Side-chain replacements in a minibinder for a Thermotogota anti-sigma factor antagonist

The target is an anti-sigma factor antagonist from Thermotogota: MNDLKIQSKTEEKRVIVYISGDIDAYHSPKLKEEMDTFVNGELSDIALDLSDVPYIDSAGLGTLVSILRETRNAKKALKLVGLRQNIKRIFEMTRLDKIFDVYDTLEESAVGNKRVGGSY

The starting minibinder has 75 residues: SGEEVAEKIREAIEELRELVKNGGDWDAIFKKLLKVFAVVIPYLRQPEGDEDFDEKIREIQDENVELLKEVLGLN

Backbone model:
Amino acid sequence: MNDLKIQSKTEEKRVIVYISGDIDAYHSPKLKEEMDTFVNGELSDIALDLSDVPYIDSAGLGTLVSILRETRNAKKALKLVGLRQNIKRIFEMTRLDKIFDVYDTLEESAVGNKRVGGSY
Amino acid sequence: SGEEVAEKIREAIEELRELVKNGGDWDAIFKKLLKVFAVVIPYLRQPEGDEDFDEKIREIQDENVELLKEVLGLN
């Protein structure tokens, strides 16, 4: 079990949330609680950097969907960045890649006019 | 078995469809989503071994995603 660690950084127009460790049933309550803070914060663009997340289970995936729902209710953008290959396969096979805004890099996620599957 | 997994996923998605149709609240929808993911994810962690079953899972999940788009207000 890899402990969940959450750090954030405010850039000009967005908050970047760095996640490391496992997003599973044990850690999901902490993730949700911390993300509620950002969803209720001042900035409308939230980038979730998942590049150091080696593992997600069903509860973790459901928690991400719940976070997406809350960000949409708040009229904010949620961007997922840097999914590892094993997790990217989970998104592709569940077809959640059609619901989440997924980017390979933080730079790509910062583009003002977004397009599906790439940067401008 | 792969067929048993697909059947369980279809059953869970039909329950979810009825909840969405009848105006079910998010708490009920979330619980059904967890059921769907709990069936699918263990299969996905194994090496690819059955191309036909993978294709079936993706087709079934397309239906799930369309329901989610409706619930989340996506198009």

All structures and binding effects described here are computed rather than measured.

Trial 1 incorporates W26→F in the binder's second helix, which is predicted to reduce affinity sharply. Tryptophan lies against target S66 and R69, whereas phenylalanine keeps only R69. Binder R58 also loses its packing with target R95, and binder G73 its backbone hydrogen bond to target R72. The smaller ring probably cannot span this part of the target helix. The starting design remains the incumbent, the base for each trial until a variant beats it.

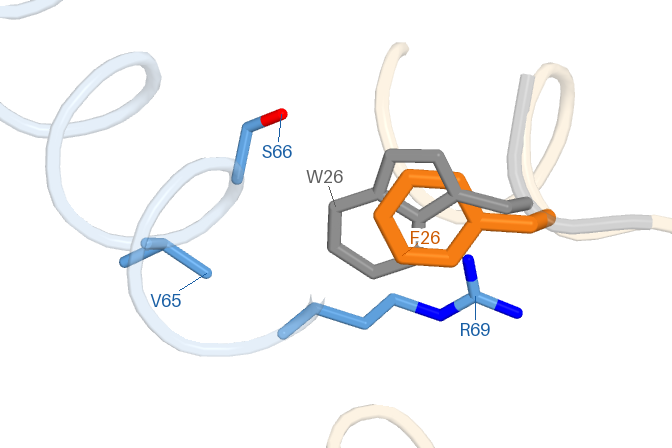
W26→F beside target V65, S66 and R69, with the old side chain in gray, the new one in orange and target residues in blue. Throughout, dashed lines are the polar contacts of just the one model drawn; only those that persist from model to model count as bonds in the text.

For the K69→M variant in trial 2, the modelled interface binds better. On the binder's third helix, lysine only grazes target K98 and I99. Methionine settles against both, and binder V65 gains contact with K98. An uncharged chain plausibly suits I99 and the hydrocarbon stem of K98 better than another positive charge does. This variant becomes the incumbent.

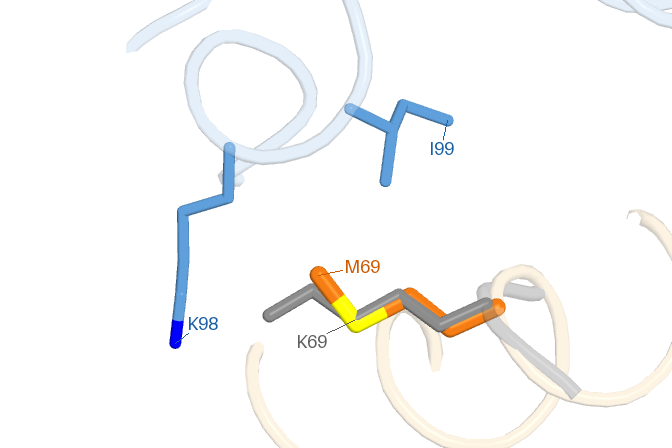
K69→M beside target K98 and I99.

In trial 3, I57→V is likely a setback for predicted binding. Both side chains touch target M93 from the third helix, so the contacts do not explain the loss, although the shorter valine may fit less snugly.

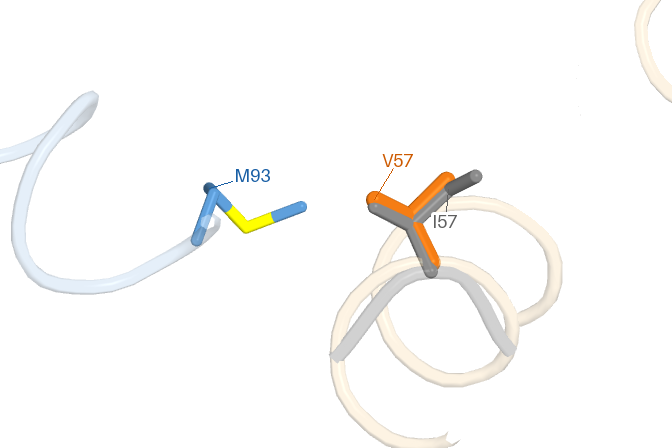
I57→V beside target M93.

Trial 4 repeats W26→F, now alongside binder M69, and is predicted to leave the binder far less potent than the incumbent. Target S66 again drops out of the ring's reach. Binder Q61 gains a hydrogen bond to the backbone of target T94, while binder R58 sits close to the like charge of target R95. The same result in two backgrounds suggests that the larger ring matters.

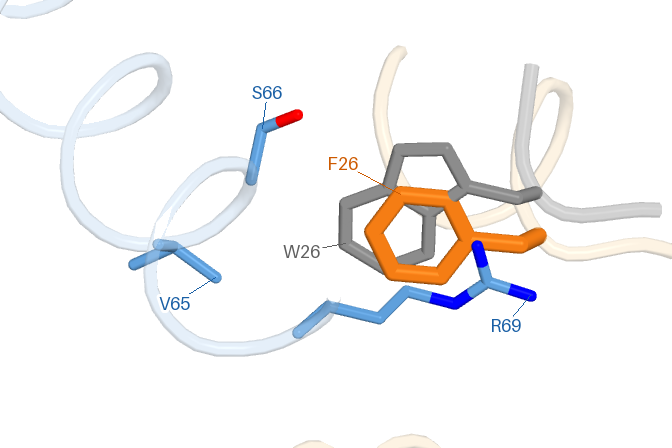
W26→F with target V65, S66 and R69.

Incorporating F37→V and L74→M in trial 5 is expected to reduce affinity greatly. In the incumbent, F37 reaches from the second helix to target S58, L61, G62, V65 and L96, and L74 in the terminal loop meets target R72 and I99. The variant cannot be placed reliably on the target. Loss of the central ring is the likelier cause, but the two effects are not separated.

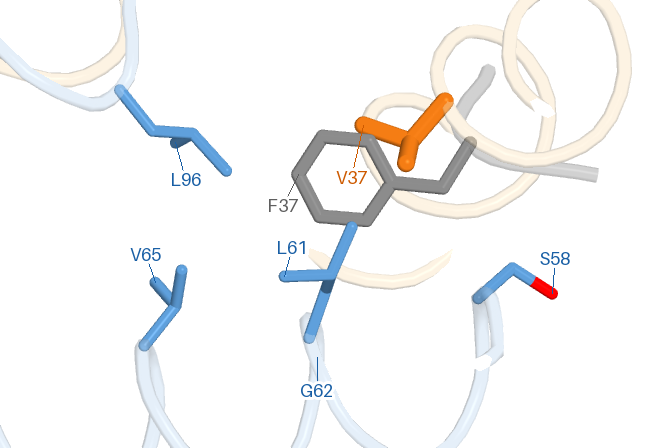
F37→V among target S58, L61, G62, V65 and L96.

For the F37→S variant in trial 6, predicted binding is far worse. Again no dependable binding arrangement emerges, this time from a single replacement. Target G62, lacking a side chain, presumably leaves room for a ring among the surrounding hydrophobic residues, and a small polar serine cannot fill that space.

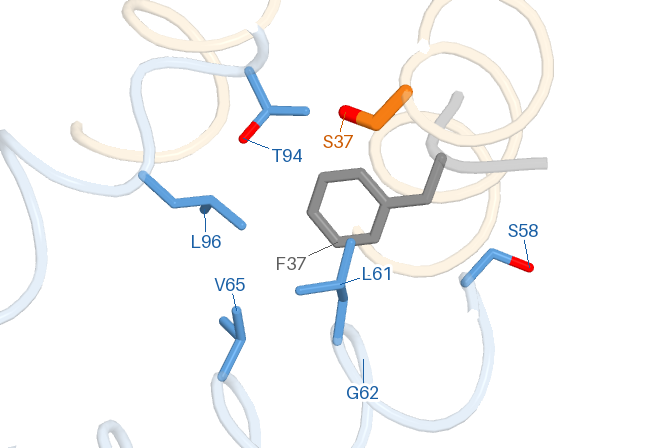
F37→S among target S58, L61, G62, V65, T94 and L96.

Trial 7 pairs R45→A with L74→Y, a likely setback in computed binding. On the second helix, R45 rests against target Y55 and hydrogen bonds to it and to the backbone of target I56; alanine holds no lasting contact. Binder Y74 keeps the leucine's partners, target R72 and I99, and adds a hydrogen bond to the I99 backbone, but binder L68 loses touch with I99. The losses may outweigh the new bond, though neither replacement is tested alone.

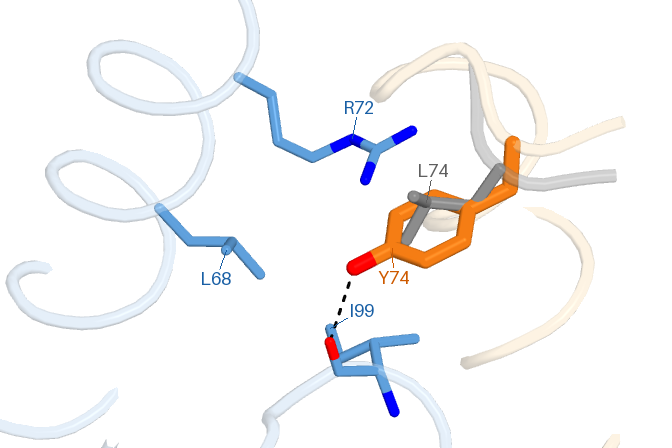
L74→Y beside target L68, R72 and I99.

In trial 8, V65→F may render the binder far less potent than the incumbent, according to the prediction. This third-helix position keeps target R95 and K98 and adds I99, which binder L72 now also touches. Along the same helix, however, R58 and Q61 lose their packing with target R95 and T94 respectively, and binder D62 loses its salt bridge to target K98. The bulky ring seems to gain contact at its neighbours' expense.

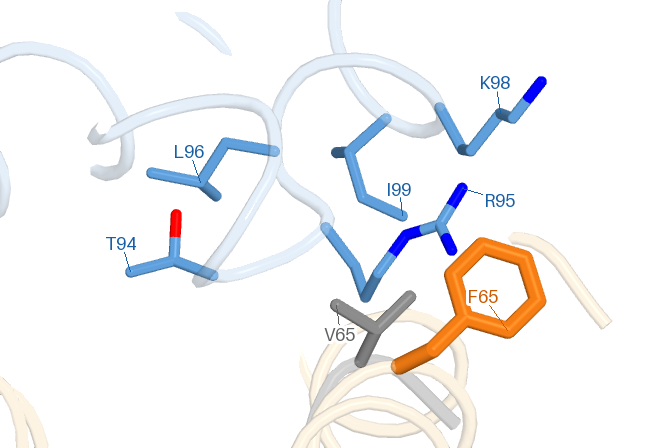
Binder V65→F beside target T94, R95, L96, K98 and I99.

Incorporating F37→N and I41→V in trial 9 is predicted to cut affinity severely. Binder I41, a turn from F37, ordinarily meets target S58, L61 and I90, but this variant has no trustworthy position on the target. That matches the other variants lacking F37, so little can be concluded about valine at 41.

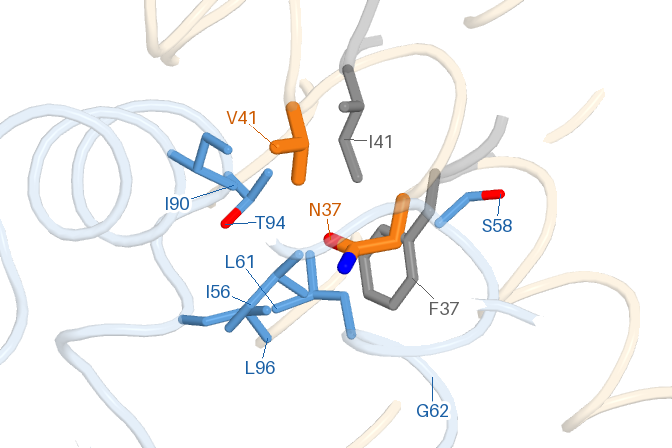
F37→N and I41→V, laid onto the earlier design's pose, among target I56, S58, L61, G62, I90, T94 and L96.

For the F30→L and A38→H variant in trial 10, the modelled interface binds worse. Both positions are on the second helix. F30 covers target G62 and S66, while leucine reaches only G62. Histidine turns alanine's glancing contact with target S58 into a hydrogen bond. Binder W26 also gains target V65, and binder Q61 bonds to the backbone of target T94. Reduced coverage of S66 may outweigh these gains, but a cost from the histidine cannot be excluded.

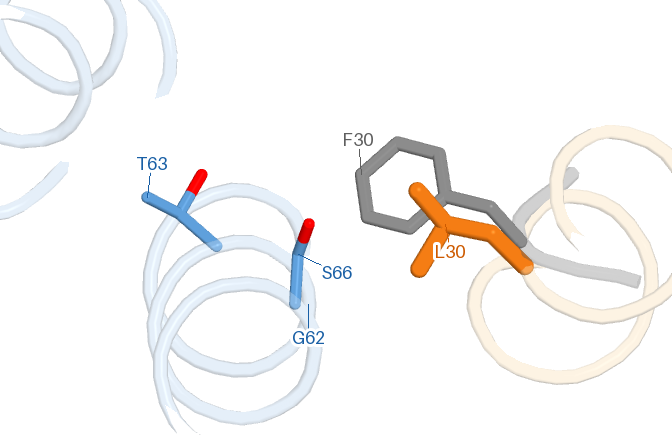
F30→L beside target G62, T63 and S66.

Trial 11 combines F30→Y with M69→E and is a predicted setback. Tyrosine keeps target G62 but loses S66, so an aromatic ring alone does not preserve that contact. Glutamate keeps target I99 but loses K98, forming no salt bridge despite its opposite charge. Binder Q61 gains a hydrogen bond to the target T94 backbone and binder V65 reaches I99, while the backbone bond from binder L72 to target R72 disappears. Either replacement could be responsible.

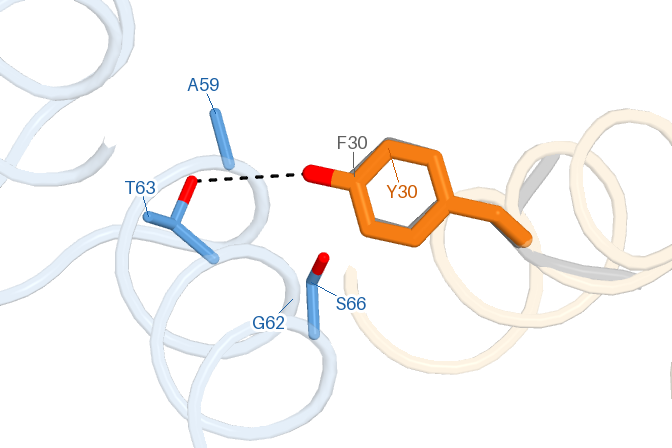
F30→Y beside target A59, G62, T63 and S66.

In trial 12, L44→Q with R45→N is expected to make the binder less potent than the incumbent. On the second helix, L44 lies against target I90 and M93. Glutamine keeps I90, exchanges M93 for target Y55 and N86, and hydrogen bonds to N86 and the target I56 backbone. Asparagine loses the arginine's bonds and merely brushes Y55 and N86. Binder F37 and V40 gain contacts while F30, L33 and I41 lose some, suggesting that the helix shifts away from target L61, V65 and S66.

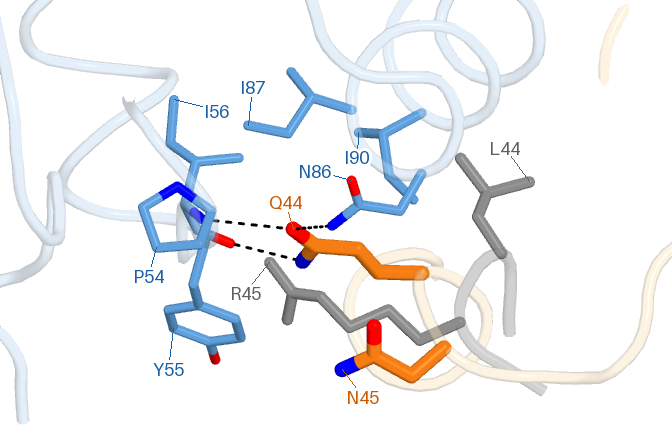
L44→Q and R45→N, with the old binder laid onto the new pose, near target P54, Y55, I56, N86, I87 and I90.

Incorporating L33→K and L34→R in trial 13 is predicted to lower affinity by a wide margin. On the incumbent's second helix, L33 touches target V65 and L34 skims target S58, A59 and G62. With both replaced, no reliable complex is found. Long, positively charged chains are probably hard to bury against this uncharged surface, though their separate effects are unknown.

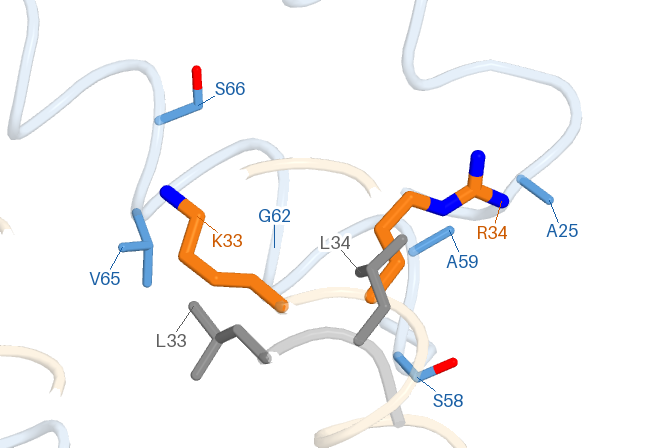
L33→K and L34→R near target A25, S58, A59, G62, V65 and S66.

For the F30→M variant in trial 14, computed binding is far worse. Like leucine and tyrosine, methionine retains target G62 and gives up S66. Binder W26 also trades S66 for target V65, and binder L72 loses its backbone bond to target R72, although binder Q61 gains a bond to the target T94 backbone. This replacement isolates position 30 and suggests that a flat, unsubstituted ring best fits the surface over G62.

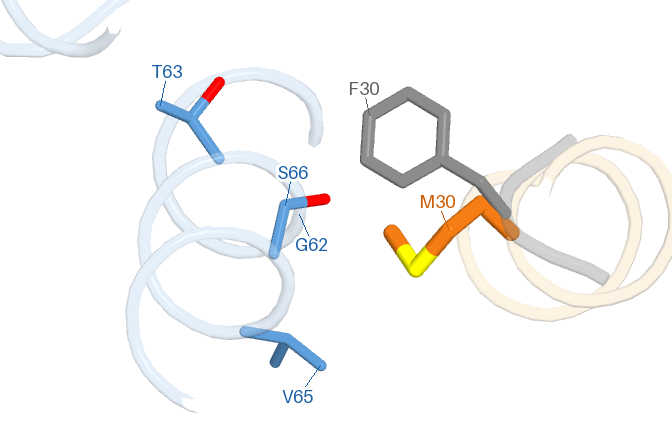
F30→M beside target G62, T63, V65 and S66.

In trial 15, R58→L is likely a step back for predicted affinity. From the third helix, leucine touches target M93 and R95 just as arginine does, while binder L33 loses contact with target V65 some distance away. The local contacts offer no clear explanation.

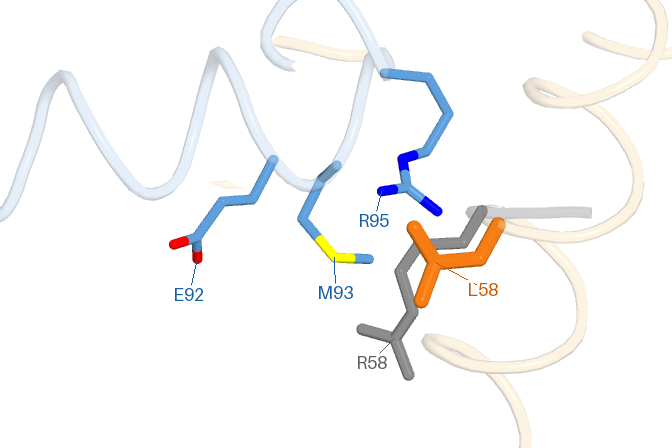
R58→L beside target E92, M93 and R95.

In trial 16, L34→I is predicted to render the binder more potent than the incumbent. Where leucine only skims target S58, A59 and G62, isoleucine sits firmly against S58 and A59. Binder F37 adds target T94 and binder I41 adds target D57, though binder G73 loses its backbone bond to target R72. Branching nearer the backbone may put hydrophobic bulk where these small target residues can meet it. The new incumbent carries I34 and M69.

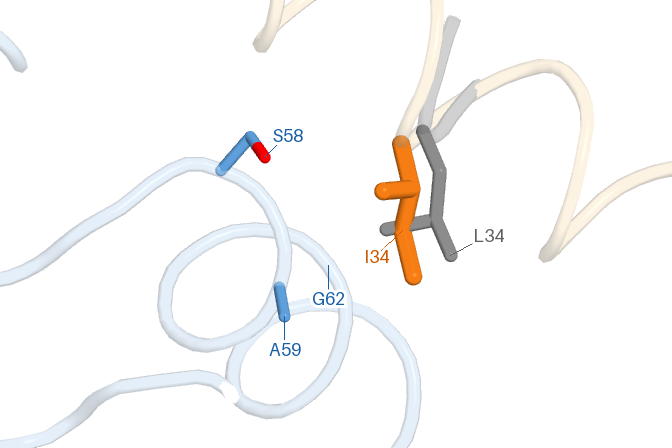
L34→I beside target S58, A59 and G62.

Incorporating L44→V and V65→E in trial 17 is expected to weaken affinity greatly. Valine keeps target I90 and M93 and leans on R89, but lacks the backbone hydrogen bond that L44 makes to R89 in the incumbent. Glutamate forms a salt bridge with target R95 and touches target K98. Meanwhile binder R58 loses its packing with R95, and binder D62 and M69 lose their holds on K98. As with phenylalanine at 65, a larger residue may disrupt its neighbours' contacts, although the valine could share the blame.

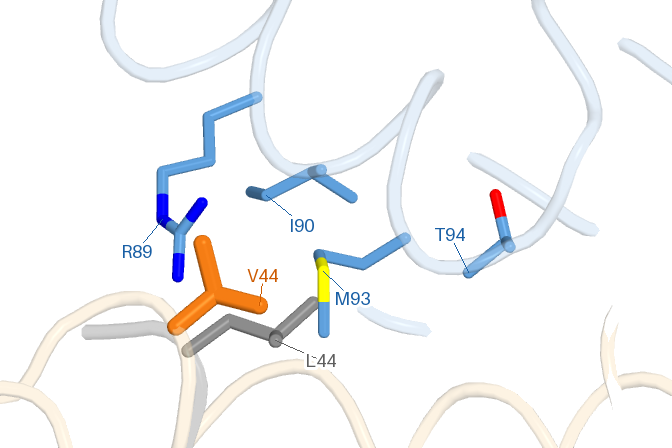
L44→V beside target R89, I90, M93 and T94.

For the I57→T and Q61→N variant in trial 18, the modelled interface binds far worse. Threonine still meets target M93, but offers it less hydrophobic surface. A turn along the third helix, Q61 spans target M93, T94 and R95, whereas the shorter asparagine touches T94 and hydrogen bonds to the M93 backbone. Binder I41 gains target I90. Thinner packing around M93 is a plausible cause, consistent with I57→V, but the loss cannot be assigned to either replacement.

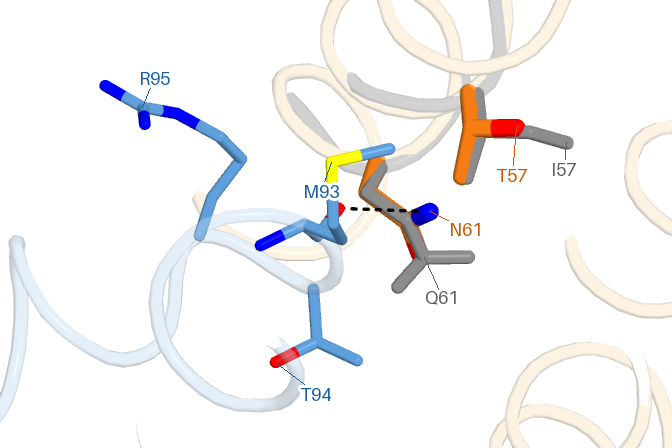
I57→T and Q61→N beside target M93, T94 and R95.

Trial 19 combines A6→I with L44→I, likely an improvement in predicted binding. Position 6, on the first helix, has no persistent target contact before or after. I44 keeps target I90, M93 and the backbone hydrogen bond to target R89, and now also nestles against R89. It thus joins leucine's bond with the added contact seen for valine. This may explain the gain, though an indirect contribution from I6 remains possible. Both replacements are kept.

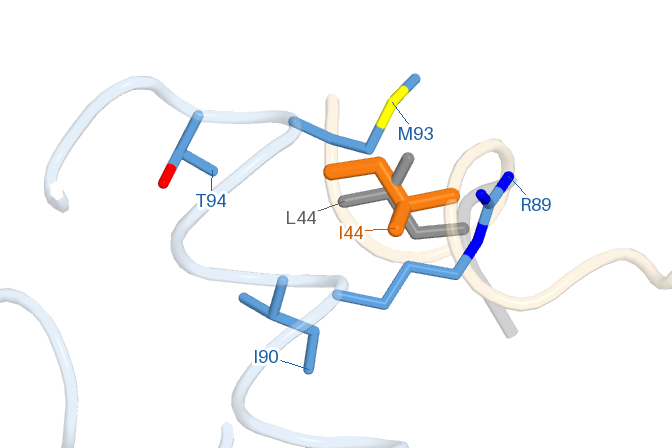
L44→I beside target R89, I90, M93 and T94.

The best design overall carries A6→I, L34→I, L44→I and K69→M. Its interface is modelled with confidence, and it is predicted to bind far better than the starting design.

Its sequence is: SGEEVIEKIREAIEELRELVKNGGDWDAIFKKLIKVFAVVIPYIRQPEGDEDFDEKIREIQDENVELLMEVLGLN

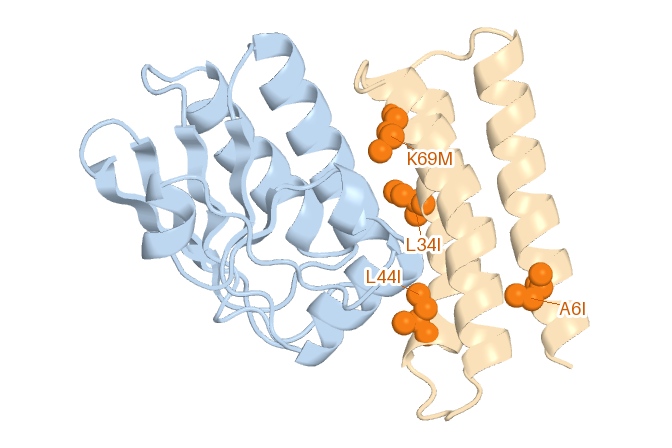
The whole final complex, with the target in pale blue, the binder in pale orange and the side chains that differ from the start as orange spheres.

Against this target, the predictions favor a closely fitted hydrophobic face along the target helix from S58 to R69. Binder F37 is its centre, and every variant without it lacks a reliable placement. Phenylalanine at 30 and tryptophan at 26 cover target G62, S66 and R69, supported by binder L33, I34 and I41. Isoleucine is preferred to leucine at 34, and it also appears to suit position 44, against target R89, I90 and M93. Binder R45 supplies hydrogen bonds to the target loop at Y55 and I56.

On the binder's third helix, the predictions favor keeping I57, R58 and Q61 around target M93 to R95, with D54 and D62 forming salt bridges to target R89, R95 and K98. They favor a compact valine at 65 and an uncharged methionine at 69, beside target K98 and I99. They argue against shrinking the aromatic residues, putting positive charges at 33 and 34 together, shortening 57 or enlarging 65, and against accepting a new hydrogen bond or salt bridge at the cost of existing packing.